A binder for this site has to solve two chemical problems at once. The target, an Hpt domain-containing protein from a Bacteroidota bacterium, presents helices on which greasy side chains lie close to polar and charged ones. The binder, a nanobody, needs to cover the first kind without leaving the second stripped of water and short of partners.

The target sequence: MHTNLDYLRKVTESNEDMMKELIVIFKDQSLQLMDQLTGALQNKDWKAIAQLAHKAKSNVAVMGMQEMADELKKLELWAREQKNTEEYGKIIEKYKLVTQEALNELKEYLI

The starting nanobody: EVQLVESGGGVVQPGGSLRLSCVASRIILLVSDMAWYRQTPGNQRDWLATIELFGATEYADSVKGRFTVSRDNAKNTVYLQMNSLRPEDTALYYCRDLNFGYWGQGTLVTVSS

The two are predicted to dock like this:
Amino acid sequence: MHTNLDYLRKVTESNEDMMKELIVIFKDQSLQLMDQLTGALQNKDWKAIAQLAHKAKSNVAVMGMQEMADELKKLELWAREQKNTEEYGKIIEKYKLVTQEALNELKEYLI
Amino acid sequence: EVQLVESGGGVVQPGGSLRLSCVASRIILLVSDMAWYRQTPGNQRDWLATIELFGATEYADSVKGRFTVSRDNAKNTVYLQMNSLRPEDTALYYCRDLNFGYWGQGTLVTVSS
């Protein structure tokens, strides 16, 4: 499993409606970020990649996705320096795949 | 609708200190990294500091060592402690939520004799 809902349960005091609301926000923002990162990569817009990676890192961290958050932090820092640009596609594709799997794990909150 | 409100701006002498506050909605503080920016007339908003959801901080070189960002999630508030203020710190100061992209209306800081 990619997700860990311990933070969400703590800050919502396990309120199901509030947890569902936060998970819907995660879904909507994830779909937008996946598209935006893909577009920024195609345009070689490294500044945009750094900004989007930062936002994606925070978004997945709320769902306890620490491994993905660590990789997105690496992408953010690399993009600020325009270093290792050949690796960005791999991280972005992993982000898209892992996040789709995370949304499947959360599907009972999304109905 | 208003999601972020800054306060605490004012007039202070060079070398002085000021603490800015940003009150945000509960949802914003539960999911968002928060940042402070400032703007002088005719210029873009300059990033100053970020505080991540779980407490990590980052600062622009121009304020590192003088400014401290902190958050109090129980009060839905982010702070910017500004020490050793200089005339060039005179600006309109904004807080920003980095998840949804909201800005506050700003609070004015004037550093002058």

Residues are numbered sequentially along each chain, not by an antibody scheme. All structures and binding effects here are computed, not measured. Each design is compared with the reference, meaning the best design so far, which is initially the starting nanobody.

The binder's R26, in CDR1, hydrogen-bonds to the backbone of target V11, while its F54, in CDR2, rests against target Y7 and A61. How does predicted affinity respond to R26L and F54Y together?

It falls, and the reference stays. The model cannot place this binder with confidence, so there are no new contacts to interpret. Leucine lacks arginine's hydrogen-bonding group and tyrosine brings a hydroxyl to a packing site, but either replacement could be responsible.

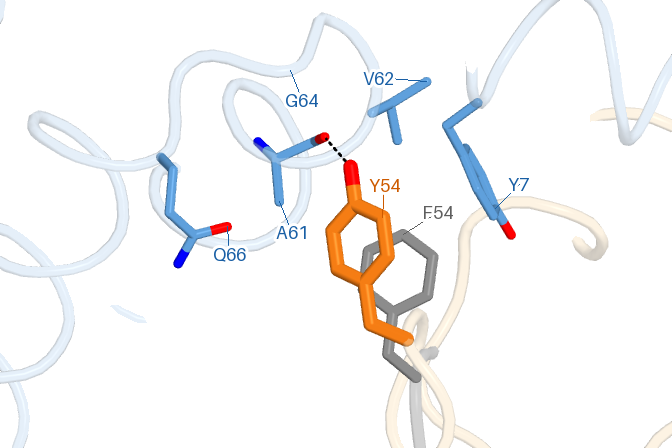
F54Y near target Y7, A61 and V62, with the old side chain gray, the new one orange and target residues blue. Each close-up shows one of several predicted models, with close polar atoms joined by dashes; only those that persist from model to model count as bonds in the text.

In CDR1, the binder's D33 forms hydrogen bonds with target H54 and S58. What does D33N do to the bound state?

Its predicted stability is about the same, and the replacement is not kept. N33 bonds to H54 alone, and binder R26 picks up contact with target M18. A negative charge appears dispensable here.

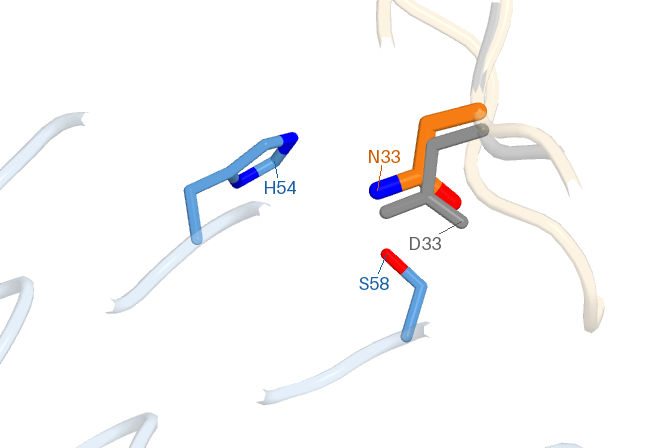
D33N beside target H54 and S58.

The binder's L30, also in CDR1, packs against target V11 and hydrogen-bonds through its backbone to Y7. What is the verdict on L30N?

Detrimental to predicted binding, so L30 stays. Asparagine preserves both contacts, while binder R26 gains a salt bridge to target E13 and binder I27 reaches M18. The contacts alone do not explain the loss, though a polar amide is probably a poorer neighbour for valine than leucine is.

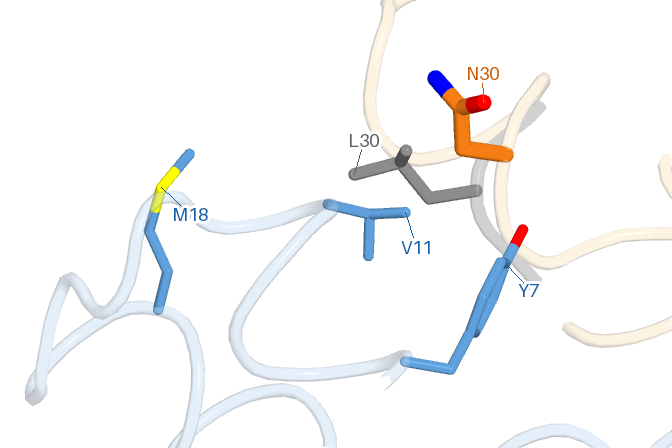
L30N with target Y7, V11 and M18.

In CDR3, the binder's L98 lies against target H54. Does L98K help or hurt?

Neither, by the prediction, and the reference stands. Lysine only grazes target H54 and K55, while binder R26 and I27 gain contact with target M18 and E21. Either the leucine's packing is worth little or those gains offset it.

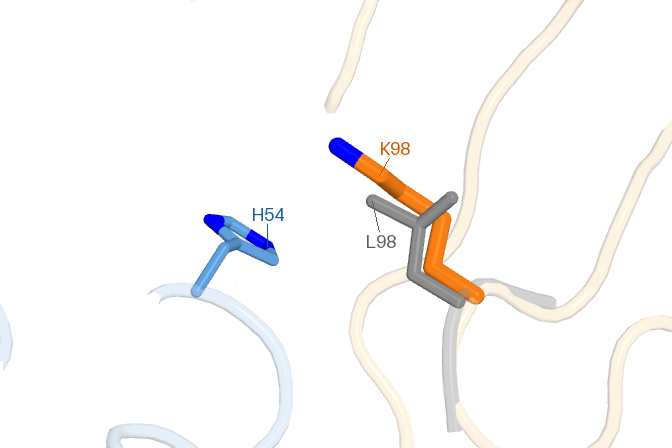
L98K next to target H54.

The binder's T50, in CDR2, just brushes target H54. How does predicted affinity change with T50Q?

It holds steady, and T50 is retained. Glutamine makes equally faint contact with H54, so its extra length seems to find no useful partner.

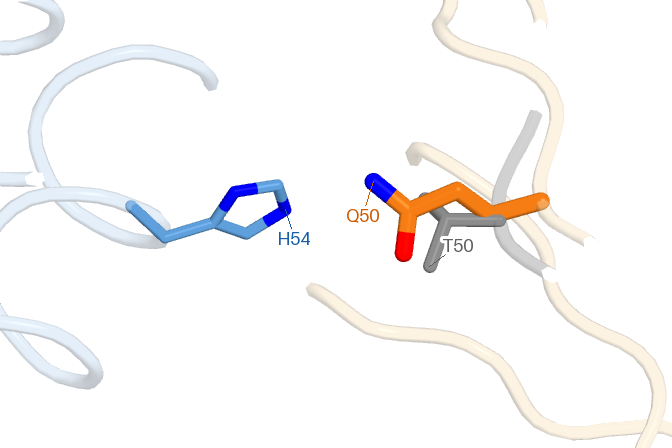
T50Q next to target H54.

The ring of binder F54 sits against target Y7 and A61. How does F54V affect the bound state?

The modelled complex is destabilised, and the replacement is dropped. Valine makes no lasting contact with the target. It is hydrophobic too, but probably too short to cover the surface that the ring reaches.

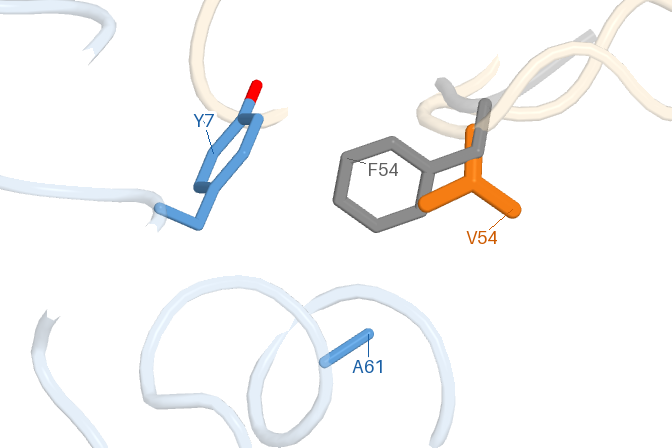
F54V with target Y7 and A61.

With binder D33 bonded to target H54 and S58, what is the verdict on the longer acid of D33E?

Neutral in the prediction, so the reference is unchanged. E33 bonds to H54 and packs against it, but lets go of S58. Binder R26, I27 and L30 gain packing on target M18, E21 and L22, respectively. Meanwhile binder V31 leaves target V62, and binder E52 and E58 lose their salt bridges to target K57 and R80. The gains and losses may cancel.

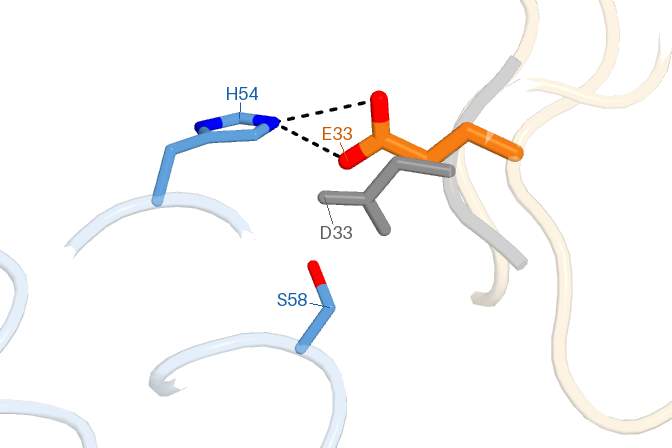
D33E beside target H54 and S58.

The binder's N99, in CDR3, hydrogen-bonds to target Q29. Does N99Q help or hurt?

It helps predicted binding, and this design becomes the reference. Q99 bonds to the same Q29, so no new partner accounts for the gain. One more methylene may let the neutral amide meet the target in a more comfortable geometry.

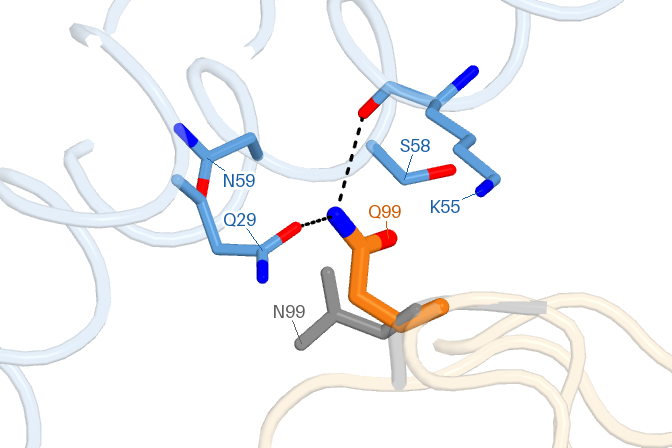
N99Q among target Q29, K55, S58 and N59.

In CDR2, the binder's E52 forms a salt bridge with target K57. What happens to predicted affinity with E52D?

It holds about level, and E52 stays. The shorter acid has no stable contact, but binder D33 takes over the bridge to K57 and packs on H54, which may compensate. Binder Q99 also gains packing on target K55, while binder F100 loses it on I25.

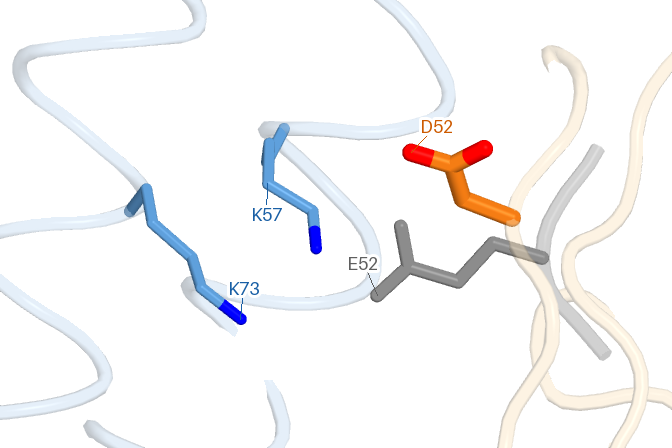
E52D with target K57 and K73.

The binder's G101, in CDR3, has no consistent contact with the target. What does G101D mean for the bound state?

It is predicted to be more stable, and the reference now carries N99Q and G101D. D101 forms a salt bridge with target K55, and binder Q99 packs against that same lysine. The likely benefit is a complementary charge where glycine offered no side chain.

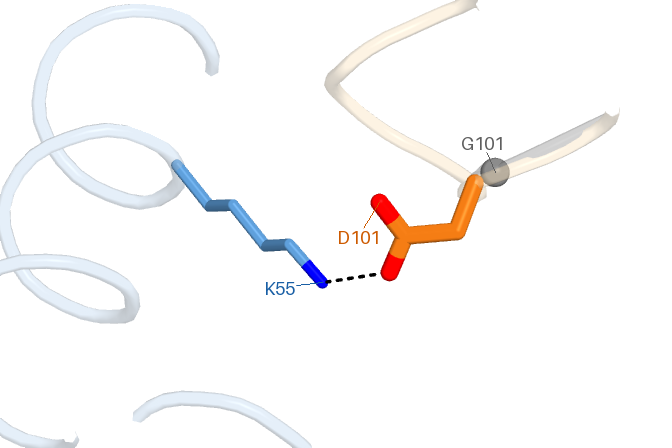
G101D beside target K55.

Binder Q99 now hydrogen-bonds to target Q29 and the backbone of K55, and packs on K55, which binder D101 holds in a salt bridge. What is the verdict on Q99W with D101S?

Strongly detrimental to predicted binding, and neither is kept. Tryptophan lies against target I25, N59 and V62 and bonds to Q29 through its backbone. Serine finds no steady partner, and binder F100 loses its packing on Q29. The new hydrophobic contact apparently cannot make up for releasing K55, though the two replacements' shares cannot be separated.

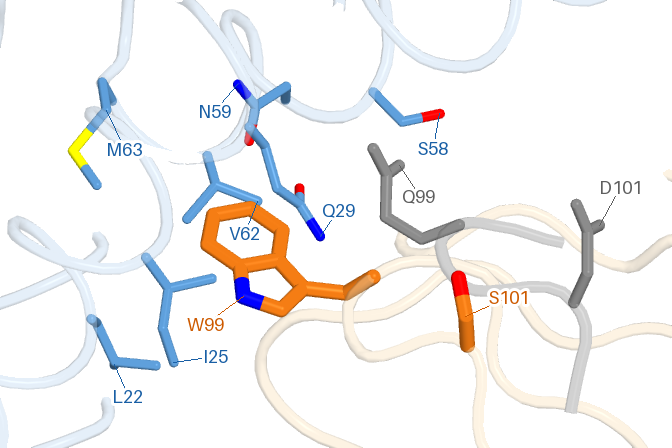
Q99W and D101S, with target L22, I25, Q29, S58, N59, V62 and M63.

In CDR1, the binder's V31 touches target V62. Does V31I help or hurt?

The prediction says neither, so V31 remains. Isoleucine packs on the same valine, suggesting room for an extra carbon but no reward for it.

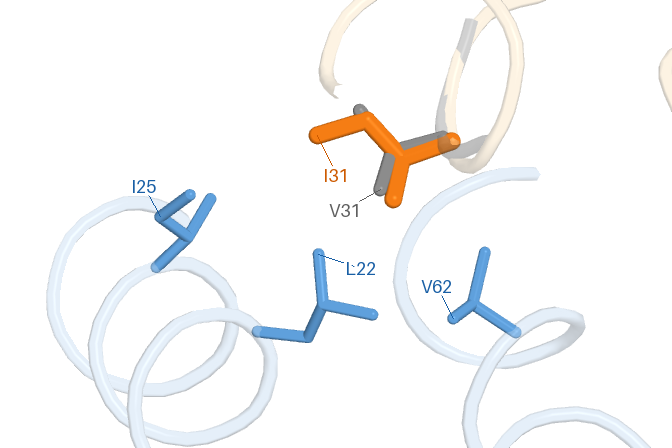
V31I near target L22, I25 and V62.

Binder R26 bonds to the backbone of target V11 and, in this reference, also leans on M18. How does R26K change predicted affinity?

It barely moves, and arginine is retained. Lysine keeps the M18 contact without the hydrogen bond, so that bond seems to contribute little.

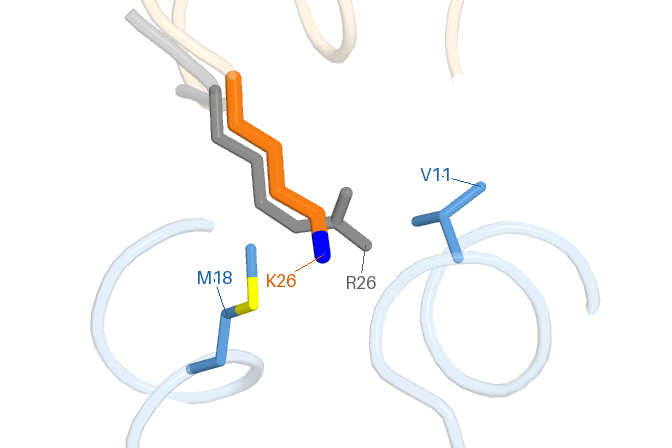
R26K with target V11 and M18.

Binder L30 still has its side chain against target V11 and its backbone bonded to Y7. How does the bound state respond to L30D?

It is destabilised in the model, and the reference stays. Both contacts survive, but binder I27 comes away from target L22. As with asparagine, the likely cost is a polar group in hydrophobic surroundings.

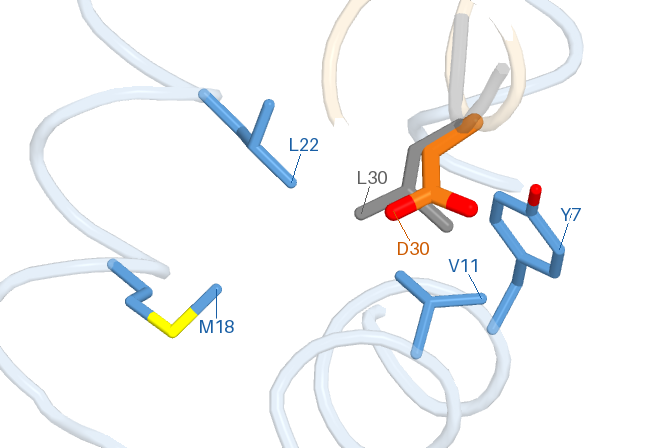
L30D among target Y7, V11, M18 and L22.

Binder D33 bonds to target H54 and S58 and now packs on H54, while binder A56, in CDR2, has no regular contact. What is the verdict on D33N with A56P?

Beneficial to predicted binding, and both enter the reference. N33 keeps both hydrogen bonds, and P56 has no steady contact either. Binder F54 extends its packing to target V62, while binder E52 loses a salt bridge it had with target K73. Proline may stiffen CDR2 in a useful shape. However, A56P is not tested alone, and D33N alone was neutral on an earlier reference, so the credit belongs to the pair.

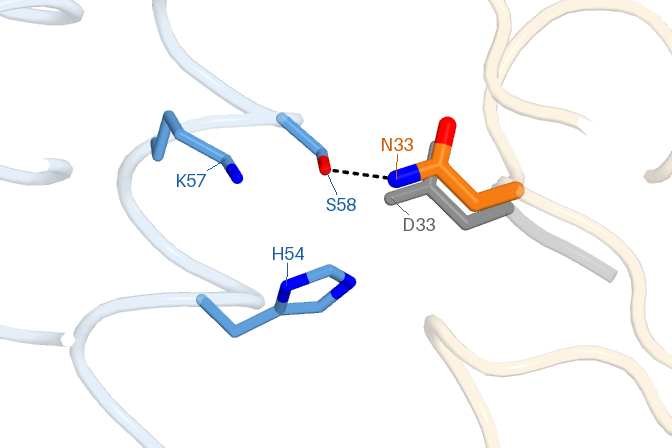
D33N with target H54, K57 and S58.

The binder's L53, in CDR2, now only skims target Y7 and V62. Does L53S help or hurt?

It hurts predicted binding badly and is discarded. Serine has no persistent contact with the target. Losing so light a touch hardly explains the size of the drop; leucine may also support the loop or shield the packing of its neighbour F54.

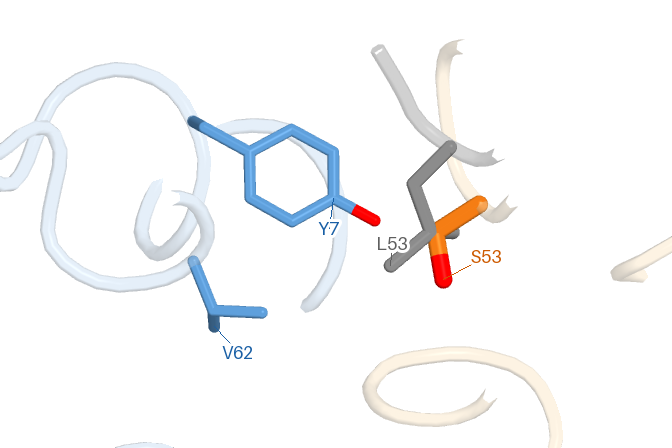
L53S near target Y7 and V62.

What happens to predicted affinity when that same lightly touching binder leucine undergoes L53A?

It falls sharply, and L53 stays. Alanine also makes no steady contact. Since it is nonpolar, the problem shared with serine is probably the loss of leucine's bulk.

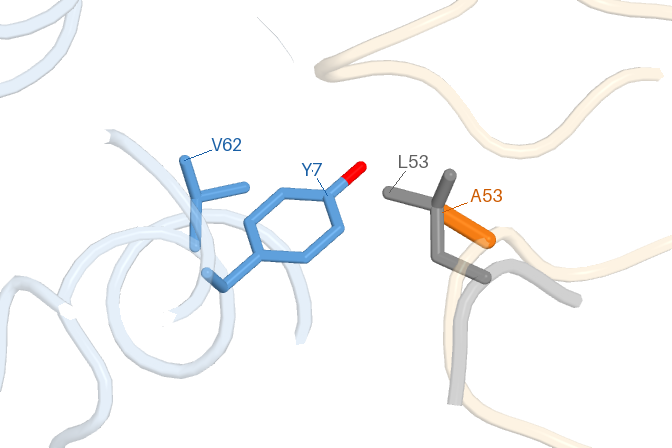
L53A near target Y7 and V62.

In the current reference, binder Q99 packs on target K55 and hydrogen-bonds to its backbone. How does Q99E affect the bound state?

The modelled complex is greatly destabilised, and glutamine is kept. Glutamate makes only glancing contact with target Q29, K55 and S58, with no salt bridge to the lysine. It has nearly glutamine's shape but cannot donate a hydrogen bond to a backbone carbonyl, and its charge may also repel the nearby binder D101.

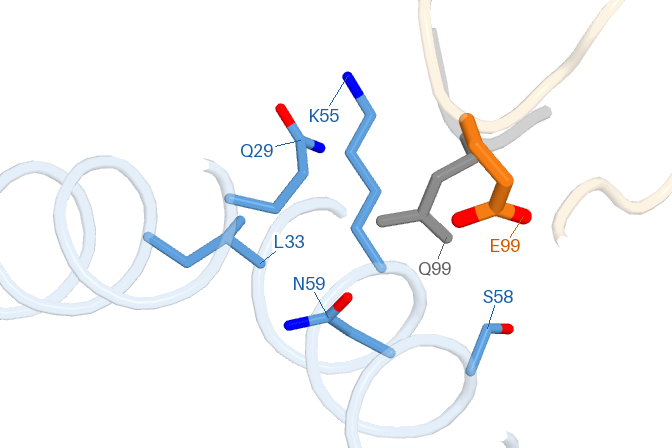
Q99E among target Q29, L33, K55, S58 and N59.

The best design overall carries D33N, A56P, N99Q and G101D. Its predicted binding is far better than that of the starting nanobody, and its interface is modelled with confidence.

Its sequence: EVQLVESGGGVVQPGGSLRLSCVASRIILLVSNMAWYRQTPGNQRDWLATIELFGPTEYADSVKGRFTVSRDNAKNTVYLQMNSLRPEDTALYYCRDLQFDYWGQGTLVTVSS

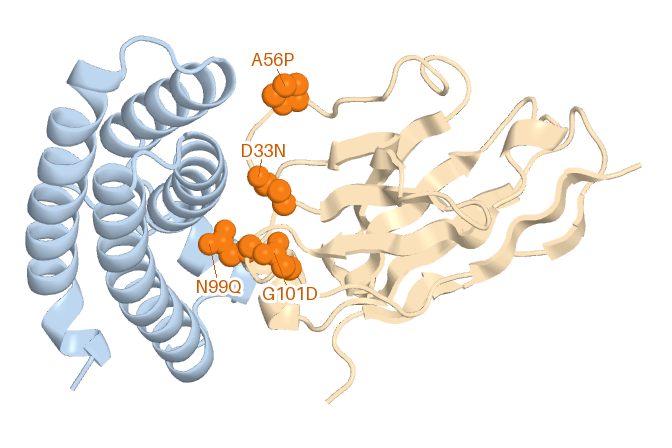
The whole final complex, with the target pale blue, the binder pale orange and side chains that differ from the start as orange spheres.

What, then, does this target want from a binder?

Around target Y7, V11, A61 and V62, the predictions favor sizeable hydrophobic side chains: leucine at binder position 30, leucine at 53 despite its light contact, and phenylalanine at 54. Valine and isoleucine serve equally at 31. Binder I27 on target E21 and L22, and F100 on I25 and Q29, extend the packing, though neither is varied here.

Around target K55, they favor a neutral glutamine at binder position 99 to meet the backbone and an aspartate at 101 to pair with the charge. Target H54 and S58 take hydrogen bonds from position 33, where several polar residues are tolerated and asparagine does best in company with proline at 56. Positions 26, 50, 52 and 98 accept the single replacements tried, with no predicted gain.

The predictions argue against small polar residues at 30, smaller side chains at 53 or 54, an acid at 99, and trading the pair that holds K55 for tryptophan and serine.